Designing an antibody against an IclR-type helix-turn-helix protein

The surface covered by this antibody Fv consists of short stretches of helix, the loops between them and neighbouring strands. It belongs to an HTH iclR-type domain-containing protein from Amycolatopsis. Every structure and outcome here is computed, and none comes from a measurement.

Target sequence: MASDRPASPSVDRTLTVLETLVEAGEGLTLTALARATEIPLATCASIVYTLESRGYARRRVVGRSHFWRATTRLYEIAAPLAGETLPARSR

Starting design: VH: QVQLVQSGAEVKKPGASVKVSCKASGYKFFIYVTEWVRQAPRQGLEWMGEINGRKDSARLNQKFKDRVTMTRDTSTSTVYMELSSLRSEDTAVYYCARLLGGGTLGYWGQGTLVTVSS VL: DIVMTQTPLSLSVTPGQPASISCRSSQSLDDVAGNTPLYWYLHKPGQPPQLLIYEGSNRASGVPDRFSGSGSGTDFTLKISRVEAEDVGVYYCMQLTQYRITFGGGTKVEIK

A model of the two together, with the target as the first chain:
């Protein structure tokens, strides 16, 4: 099933948002995220708030602007898949 | 370093086409939208459209939709804007830019002068 | 399309004096996510536009603190507390709230 017609569009959009935040490496506003992903702004907002509540995303506030980034949580839950103990990232 | 480097100046006759290139380096421009903006003499800045690197899709200003094609070449990290059926009022400096990125400054190409004259 | 109206069309300023540029949008730029996607650029001949203010009021890196942006909704202002010779050029506001980008008409700033 290609990304054009996913079995669960909401899951597909959530993964797209998460991947975009990881790949950008810098904080993105919701407007930037919505344009980059072609996902409507309100849907992007719902997604990043959900990701934040589960610890996958974080925002930095500058004035009235919110800049969203992926956190290290995705790296941490993937560590067992690498098959090795990785050095502590905070160290 | 983030850079957008555009192709050189062009002189064209009315009715011809021009294709301006914009080569990106220093970032994964395919996860960002690339904008095209022009400025005619004694005129303001005018948005022409944008191309999404991830989906190979373009969003165009309706004023230009029938004359503009925007494409990309992933192997060279280059985007293109082609304007057909040129008129004298299309004489302008054409810029590519990455205008979105949150806290990152907007990045602009150096501009490409296109002159349309008989 | 959101129309961006800038005033004045030009300013002639004595060095060291303040300048103020207004930008009005045809509809609110505030979005439901709390962003204010309004940007201020300075465009000098022979150079690409230079970002001054992003998201309504945040100064871009390297921009002197004599530049400030304010406003919300439909009314926005760029202020230069003390105009210097290097500030000469055409100033533009720009919006990014829709799937389209719109610039204001520009304000030319000159030194008397």
């Amino acid at each position: 099933m290609a990304s054009d017609r996913p079995a669960s569009p909401s899951v597909d959009r959530t993964l797209t948002v998460l991947e975009t935040l990881v790949e950008a490496g810098e904080g993105l506003t919701l407007t930037a995220l919505a344009r980059a992903t072609e996902i409507p702004l309100a849907t992007c907002a719902s997604i990043v708030y959900t990701l934040e509540s589960r610890g996958y995303a974080r925002r930095r506030v500058v004035g009235r602007s919110h800049f969203w980034r992926a956190t290290t949580r995705l790296y941490e839950i993937a560590a067992p898949l690498a098959g090795e103990t990785l050095p502590a990232r905070s160290r | 370093q983030v850079q957008l480097v555009q192709s050189g100046a062009e002189v064209k006759k009315p009715g011809a086409s021009v294709k301006v290139s914009c080569k990106a380096s220093g970032y994964k421009f395919f996860i960002y939208v690339t904008e095209w903006v022009r400025q005619a003499p004694r005129q303001g800045l005018e948005w022409m459209g944008e191309i999404n690197g991830r989906k190979d899709s373009a969003r165009l200003n309706q004023k230009f939709k029938d004359r503009v094609t925007m494409t990309r070449d992933t192997s060279t990290s280059t985007v293109y804007m082609e304007l057909s059926s040129l008129r004298s009022e299309d004489t302008a400096v054409y810029y590519c830019a990455r205008l979105l990125g949150g806290g990152t400054l907007g990045y602009w190409g150096q501009g490409t002068l296109v002159t349309v004259s008989s | 399309d959101i129309v961006m109206t800038q005033t004045p069309l030009s300013l002639s300023v004595t060095p060291g004096q303040p300048a103020s540029i207004s930008c009005r949008s045809s509809q609110s730029l505030d979005d439901v996510a709390g962003n204010t996607p309004l940007y201020w650029y300075l465009h000098k001949p022979g150079q690409p536009p230079q970002l001054l203010i992003y998201e309504g009021s945040n100064r871009a890196s390297g921009v002197p603190d004599r530049f400030s942006g304010s406003g919300s909704g439909t009314d926005f202002t760029l202020k230069i507390s003390r105009v210097e010779a290097e500030d000469v050029g055409v100033y533009y506001c720009m919006q990014l709230t829709q799937y389209r980008i719109t610039f204001g008409g520009g304000t030319k700033v000159e030194i008397k």

Binder residues carry H: for the heavy chain or L: for the light chain, and target residues have no prefix. Numbering is sequential along each chain. At the start, H:Glu35 and H:Glu50 form salt bridges with Arg35, H:Arg98 pairs with Glu26, and the light chain reaches Leu41, Ser65 and Phe67. Each variant is made from the current lead and compared with it.

The first variant, H:Y32L with H:L100S, is predicted to leave binding about the same. Position H:32 shifts from Ala24 to Leu28, and the small serine gives up the leucine's contacts with Ala32 and Arg35. The H:Arg98 salt bridge also goes, but new contacts, including H:Leu99 against Ala32, may compensate.

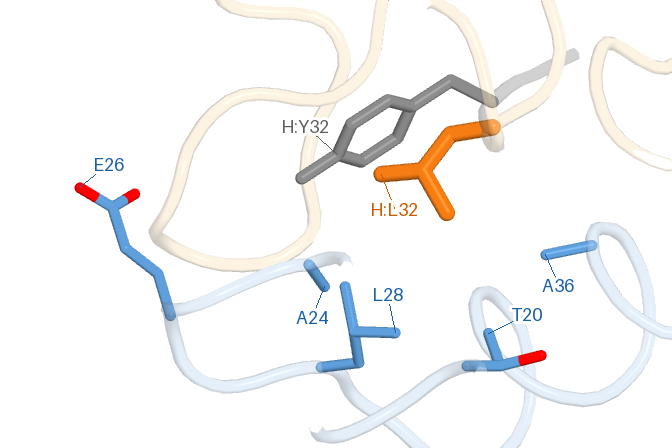
H:Y32L near Ala24 and Leu28, with the old side chain gray, the new one orange and target residues blue. These views use one predicted model apiece and draw its polar contacts as dashes; the text goes by what most predictions agree on, which may be fewer bonds.

Combining L:E55Y and L:N58D in CDR-L2 is predicted to weaken binding greatly. In the current lead, L:Glu55 lies against Thr29 and Ser65, and L:Asn58 hydrogen-bonds to Ser65. The variant cannot be placed reliably on the target, so a poor fit around Ser65 is only a guess.

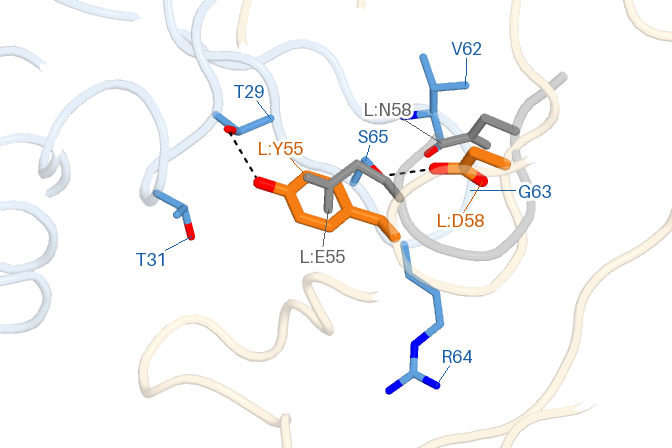
L:E55Y and L:N58D with Thr29, Arg64 and Ser65.

With L:A33V in CDR-L1, predicted binding is essentially unchanged. Valine rests against Leu30 as alanine does, so the extra hydrophobic bulk apparently adds little. Elsewhere, L:Gln98 loses its backbone hydrogen bond to Arg35.

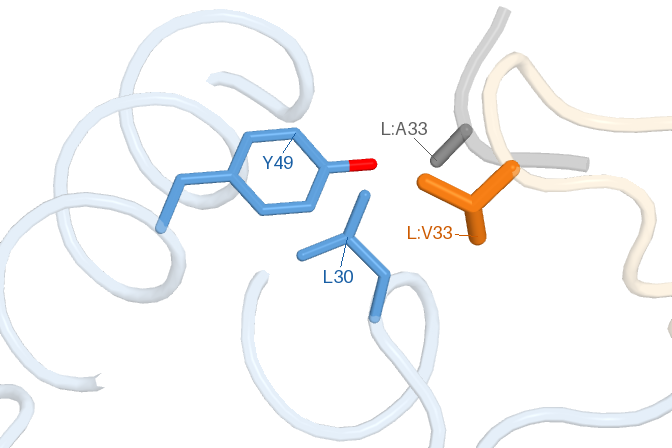
L:A33V with Leu30 and Tyr49.

The CDR-H1 pair H:F30I and H:I31V is predicted to strengthen binding, and becomes the current lead. Isoleucine brushes Glu23, whereas the phenylalanine has no stable contact, and valine keeps the contacts with Glu23 and Ala24. H:Val33 now meets Arg35, while L:Glu55 leaves Thr29. Smaller side chains may let the loop settle better, though neither change is tested alone.

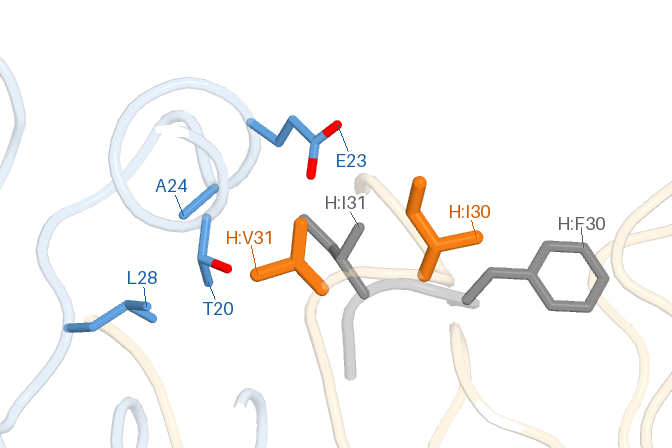
H:F30I and H:I31V with Glu23 and Ala24.

H:G101I in CDR-H3 is predicted to weaken binding. The glycine skims Gly27, Leu28, Thr29 and Ala32, but isoleucine makes no lasting contact, although H:Tyr32 gains one with Ala24. A branched side chain probably keeps this part of the loop from lying close.

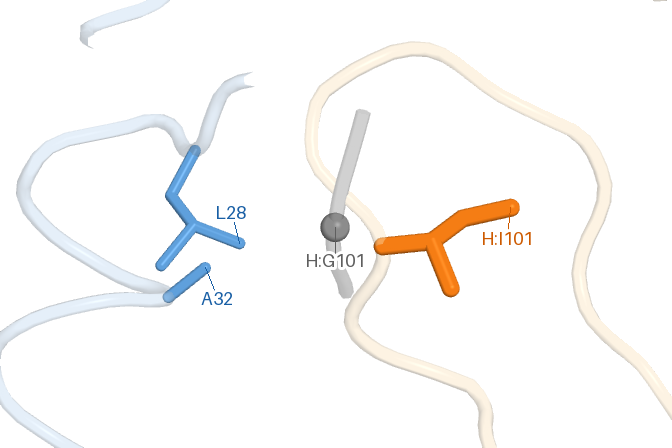
H:G101I with Leu28 and Ala32.

For H:R59Y in CDR-H2, the prediction is weaker binding. A glancing contact with Arg35 gives way to one with Glu38, and H:Glu50 presses against Arg35. Removing a positive charge near Arg35 might seem helpful, and the contacts do not explain the result.

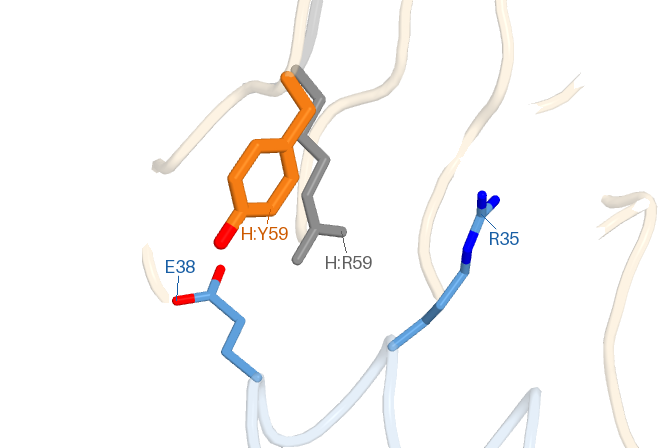
H:R59Y with Arg35 and Glu38.

Together, H:N52Y and L:T97E are predicted to weaken binding sharply. In the current lead, H:Asn52 hydrogen-bonds to Glu38 and the Ala36 backbone, while the L:Thr97 backbone bonds to Arg35. The variant yields no trustworthy complex. A ring may not fit the asparagine's polar niche, but the added glutamate could also matter.

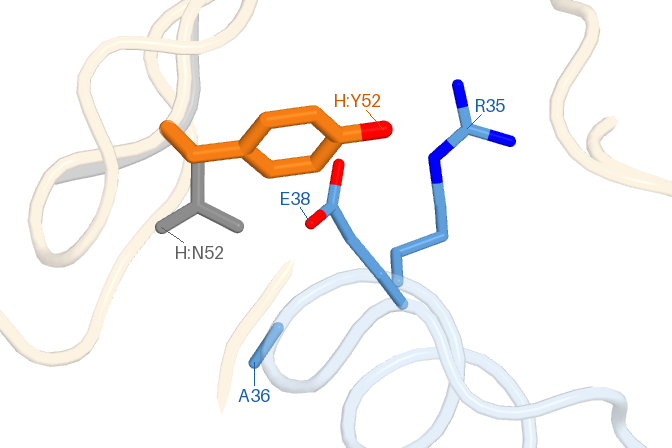
H:N52Y with Arg35, Ala36 and Glu38.

H:N52W with L:L96D is also predicted to weaken binding greatly, again leaving the binder's placement uncertain. The original L:Leu96 only grazes Thr31 and Arg35. Both aromatic replacements of H:Asn52 fare badly, suggesting a need for a compact polar group, although each comes with a new acid in CDR-L3.

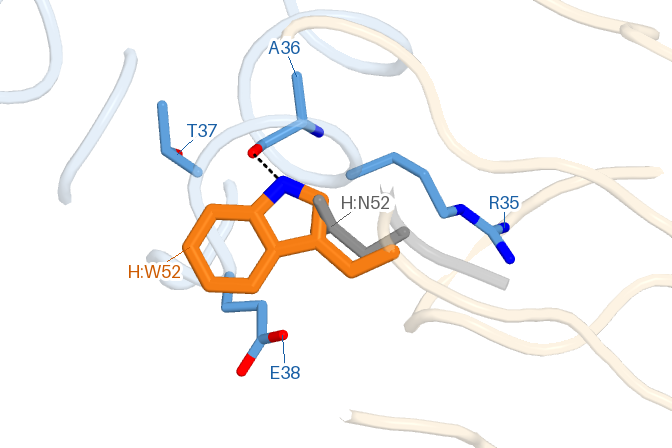
H:N52W with Ala36, Thr37 and Glu38.

H:Y32F makes no clear difference to predicted binding. Without its hydroxyl, the ring moves from Leu28 to Ala24. H:Arg54 gains a hydrogen bond to Thr20, while L:Gln98 loses its hold on Ala34, Ile39 and Pro40, and these shifts may cancel.

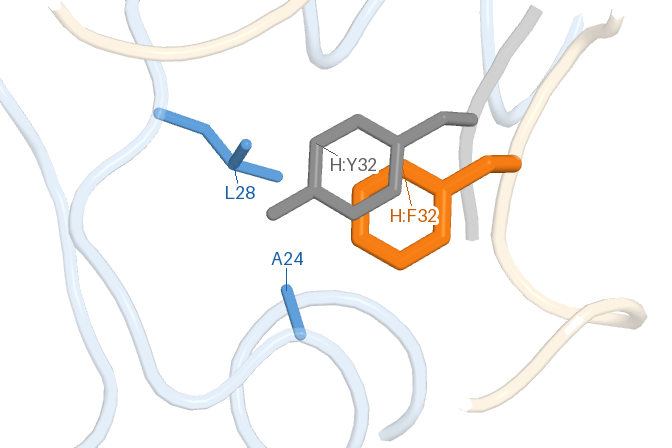
H:Y32F with Ala24 and Leu28.

The variant carrying H:K55Y and H:G103D is predicted to strengthen binding, and both changes are carried forward. Tyrosine lies against Thr37 and Glu38, giving up the lysine's hydrogen bond to the Thr37 backbone. Where glycine merely brushes Phe67, H:Asp103 forms a salt bridge with Arg60 and hydrogen-bonds to the Gly27 backbone, while its own backbone bonds to Glu26 and Gly27. H:Gly101 also gains a backbone bond with Thr29. This network plausibly outweighs repulsion from nearby Glu26, though the tyrosine may share the credit.

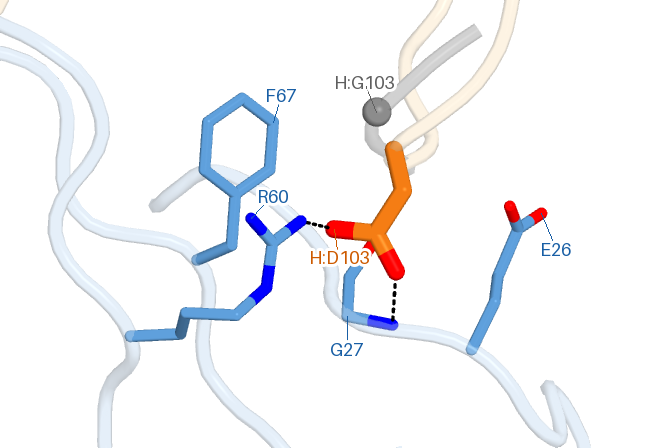
H:G103D with Glu26, Gly27, Arg60 and Phe67.

Making H:D103N alongside L:E55R is predicted to weaken binding by a wide margin. The neutral asparagine loses the Arg60 salt bridge and the bonds to Glu26 and Gly27, and H:Gly101 loses its bond to Thr29. The arginine lacks the glutamate's hydrogen bond to Ser65. Both changes make the binder more positive near Arg60 and Arg64, which may be the underlying cost.

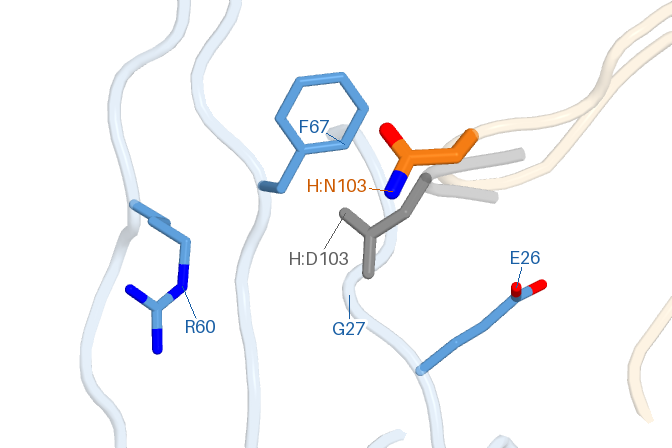
H:D103N with Glu26, Gly27, Arg60 and Phe67.

L:P37Q in CDR-L1 is predicted to strengthen binding and joins the current lead. Proline has no consistent contact, whereas glutamine reaches Thr31 and hydrogen-bonds to it. L:Val32 also gains Ala42, although light-chain contacts with Leu30, Ser65 and His66 are trimmed. Giving Thr31 a polar partner is the likeliest benefit.

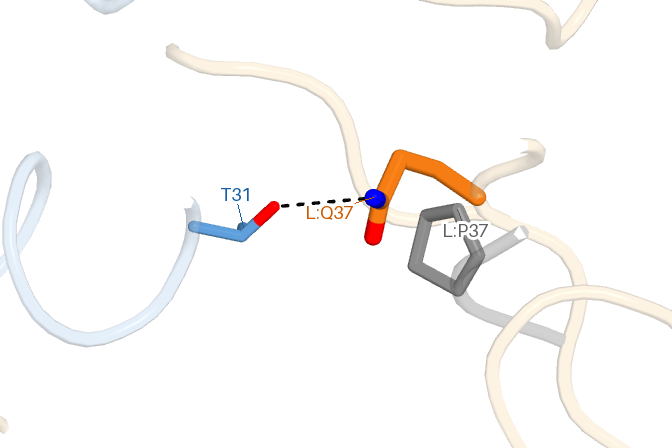
L:P37Q with Thr31.

After L:N35F, predicted binding stays about level. The ring leans on His66, where the asparagine has no persistent partner, but H:Asp103 sits less snugly against Glu26. A new contact need not bring a net gain.

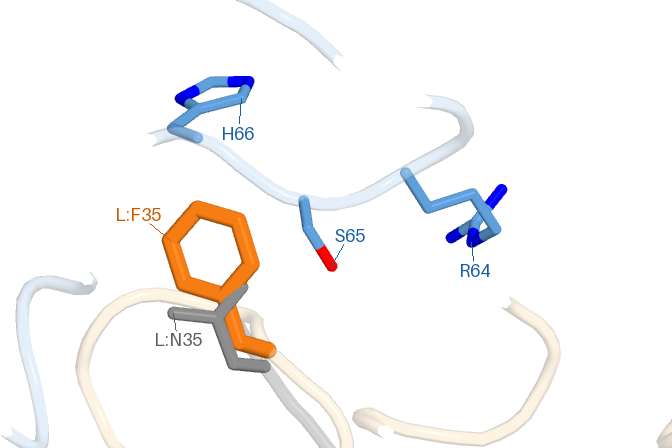
L:N35F with Arg64, Ser65 and His66.

In CDR-H3, H:L99D with H:G102A is predicted to weaken binding. Aspartate adds a salt bridge to Arg35 where leucine makes no regular contact, and alanine, like glycine, only skims the target. Despite some light-chain gains, H:Leu100 leaves Arg35 and H:Asp103 loses its backbone bond to Glu26, suggesting a disturbed loop.

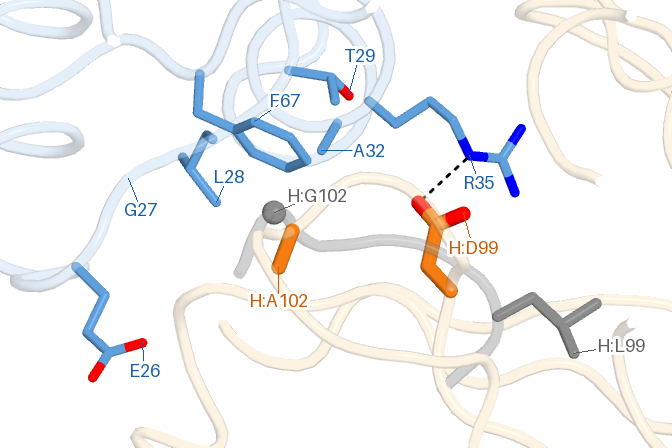
H:L99D and H:G102A with Glu26, Gly27 and Arg35.

Pairing H:S57T with H:L99D is predicted to weaken binding as well. Threonine keeps the serine's hydrogen bond to Glu38 and adds close contact. The aspartate again pairs with Arg35, H:Leu100 again leaves it, and both H:Asp103 and H:Thr104 lose backbone bonds to Glu26. The repetition suggests that this salt bridge costs more than it brings, though H:L99D is never tested alone.

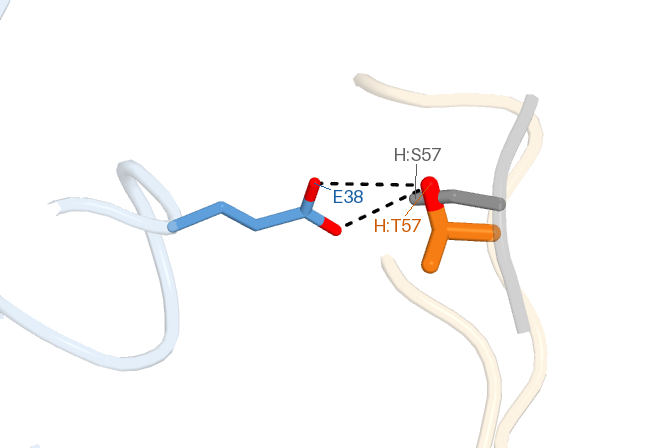
H:S57T with Glu38.

The best design overall carries H:F30I, H:I31V, H:K55Y, H:G103D and L:P37Q. Together these are predicted to strengthen binding greatly over the start, and the interface is modelled with confidence.

Final design: VH: QVQLVQSGAEVKKPGASVKVSCKASGYKFIVYVTEWVRQAPRQGLEWMGEINGRYDSARLNQKFKDRVTMTRDTSTSTVYMELSSLRSEDTAVYYCARLLGGDTLGYWGQGTLVTVSS VL: DIVMTQTPLSLSVTPGQPASISCRSSQSLDDVAGNTQLYWYLHKPGQPPQLLIYEGSNRASGVPDRFSGSGSGTDFTLKISRVEAEDVGVYYCMQLTQYRITFGGGTKVEIK

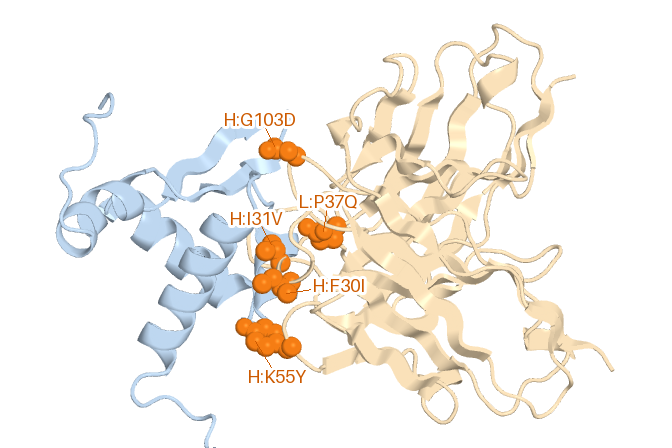
The whole final complex, with the target pale blue, the binder pale orange and side chains that differ from the start as orange spheres.

Against this target, the predictions favor a CDR-H3 lying close along Glu26 to Thr29, with glycine at H:101, aspartate at H:103 facing Arg60, and H:Arg98 and H:Thr104 holding Glu26. Around Arg35 they favor keeping the acidic H:Glu50 and hydrophobic H:Val33, and at Glu38 the compact, polar H:Asn52 and H:Ser57 beside a tyrosine at H:55. Modest aliphatic side chains suit H:30 and H:31, and glutamine at L:37 suits Thr31. Ser65 appears well served by the hydrogen-bonding L:Glu55 and L:Asn58.

The predictions argue against isoleucine at H:101 and tyrosine at H:59. On the less certain evidence of paired changes, they also disfavor aromatics at H:52, aspartate at H:99, and removing the negative charge at H:103 or L:55.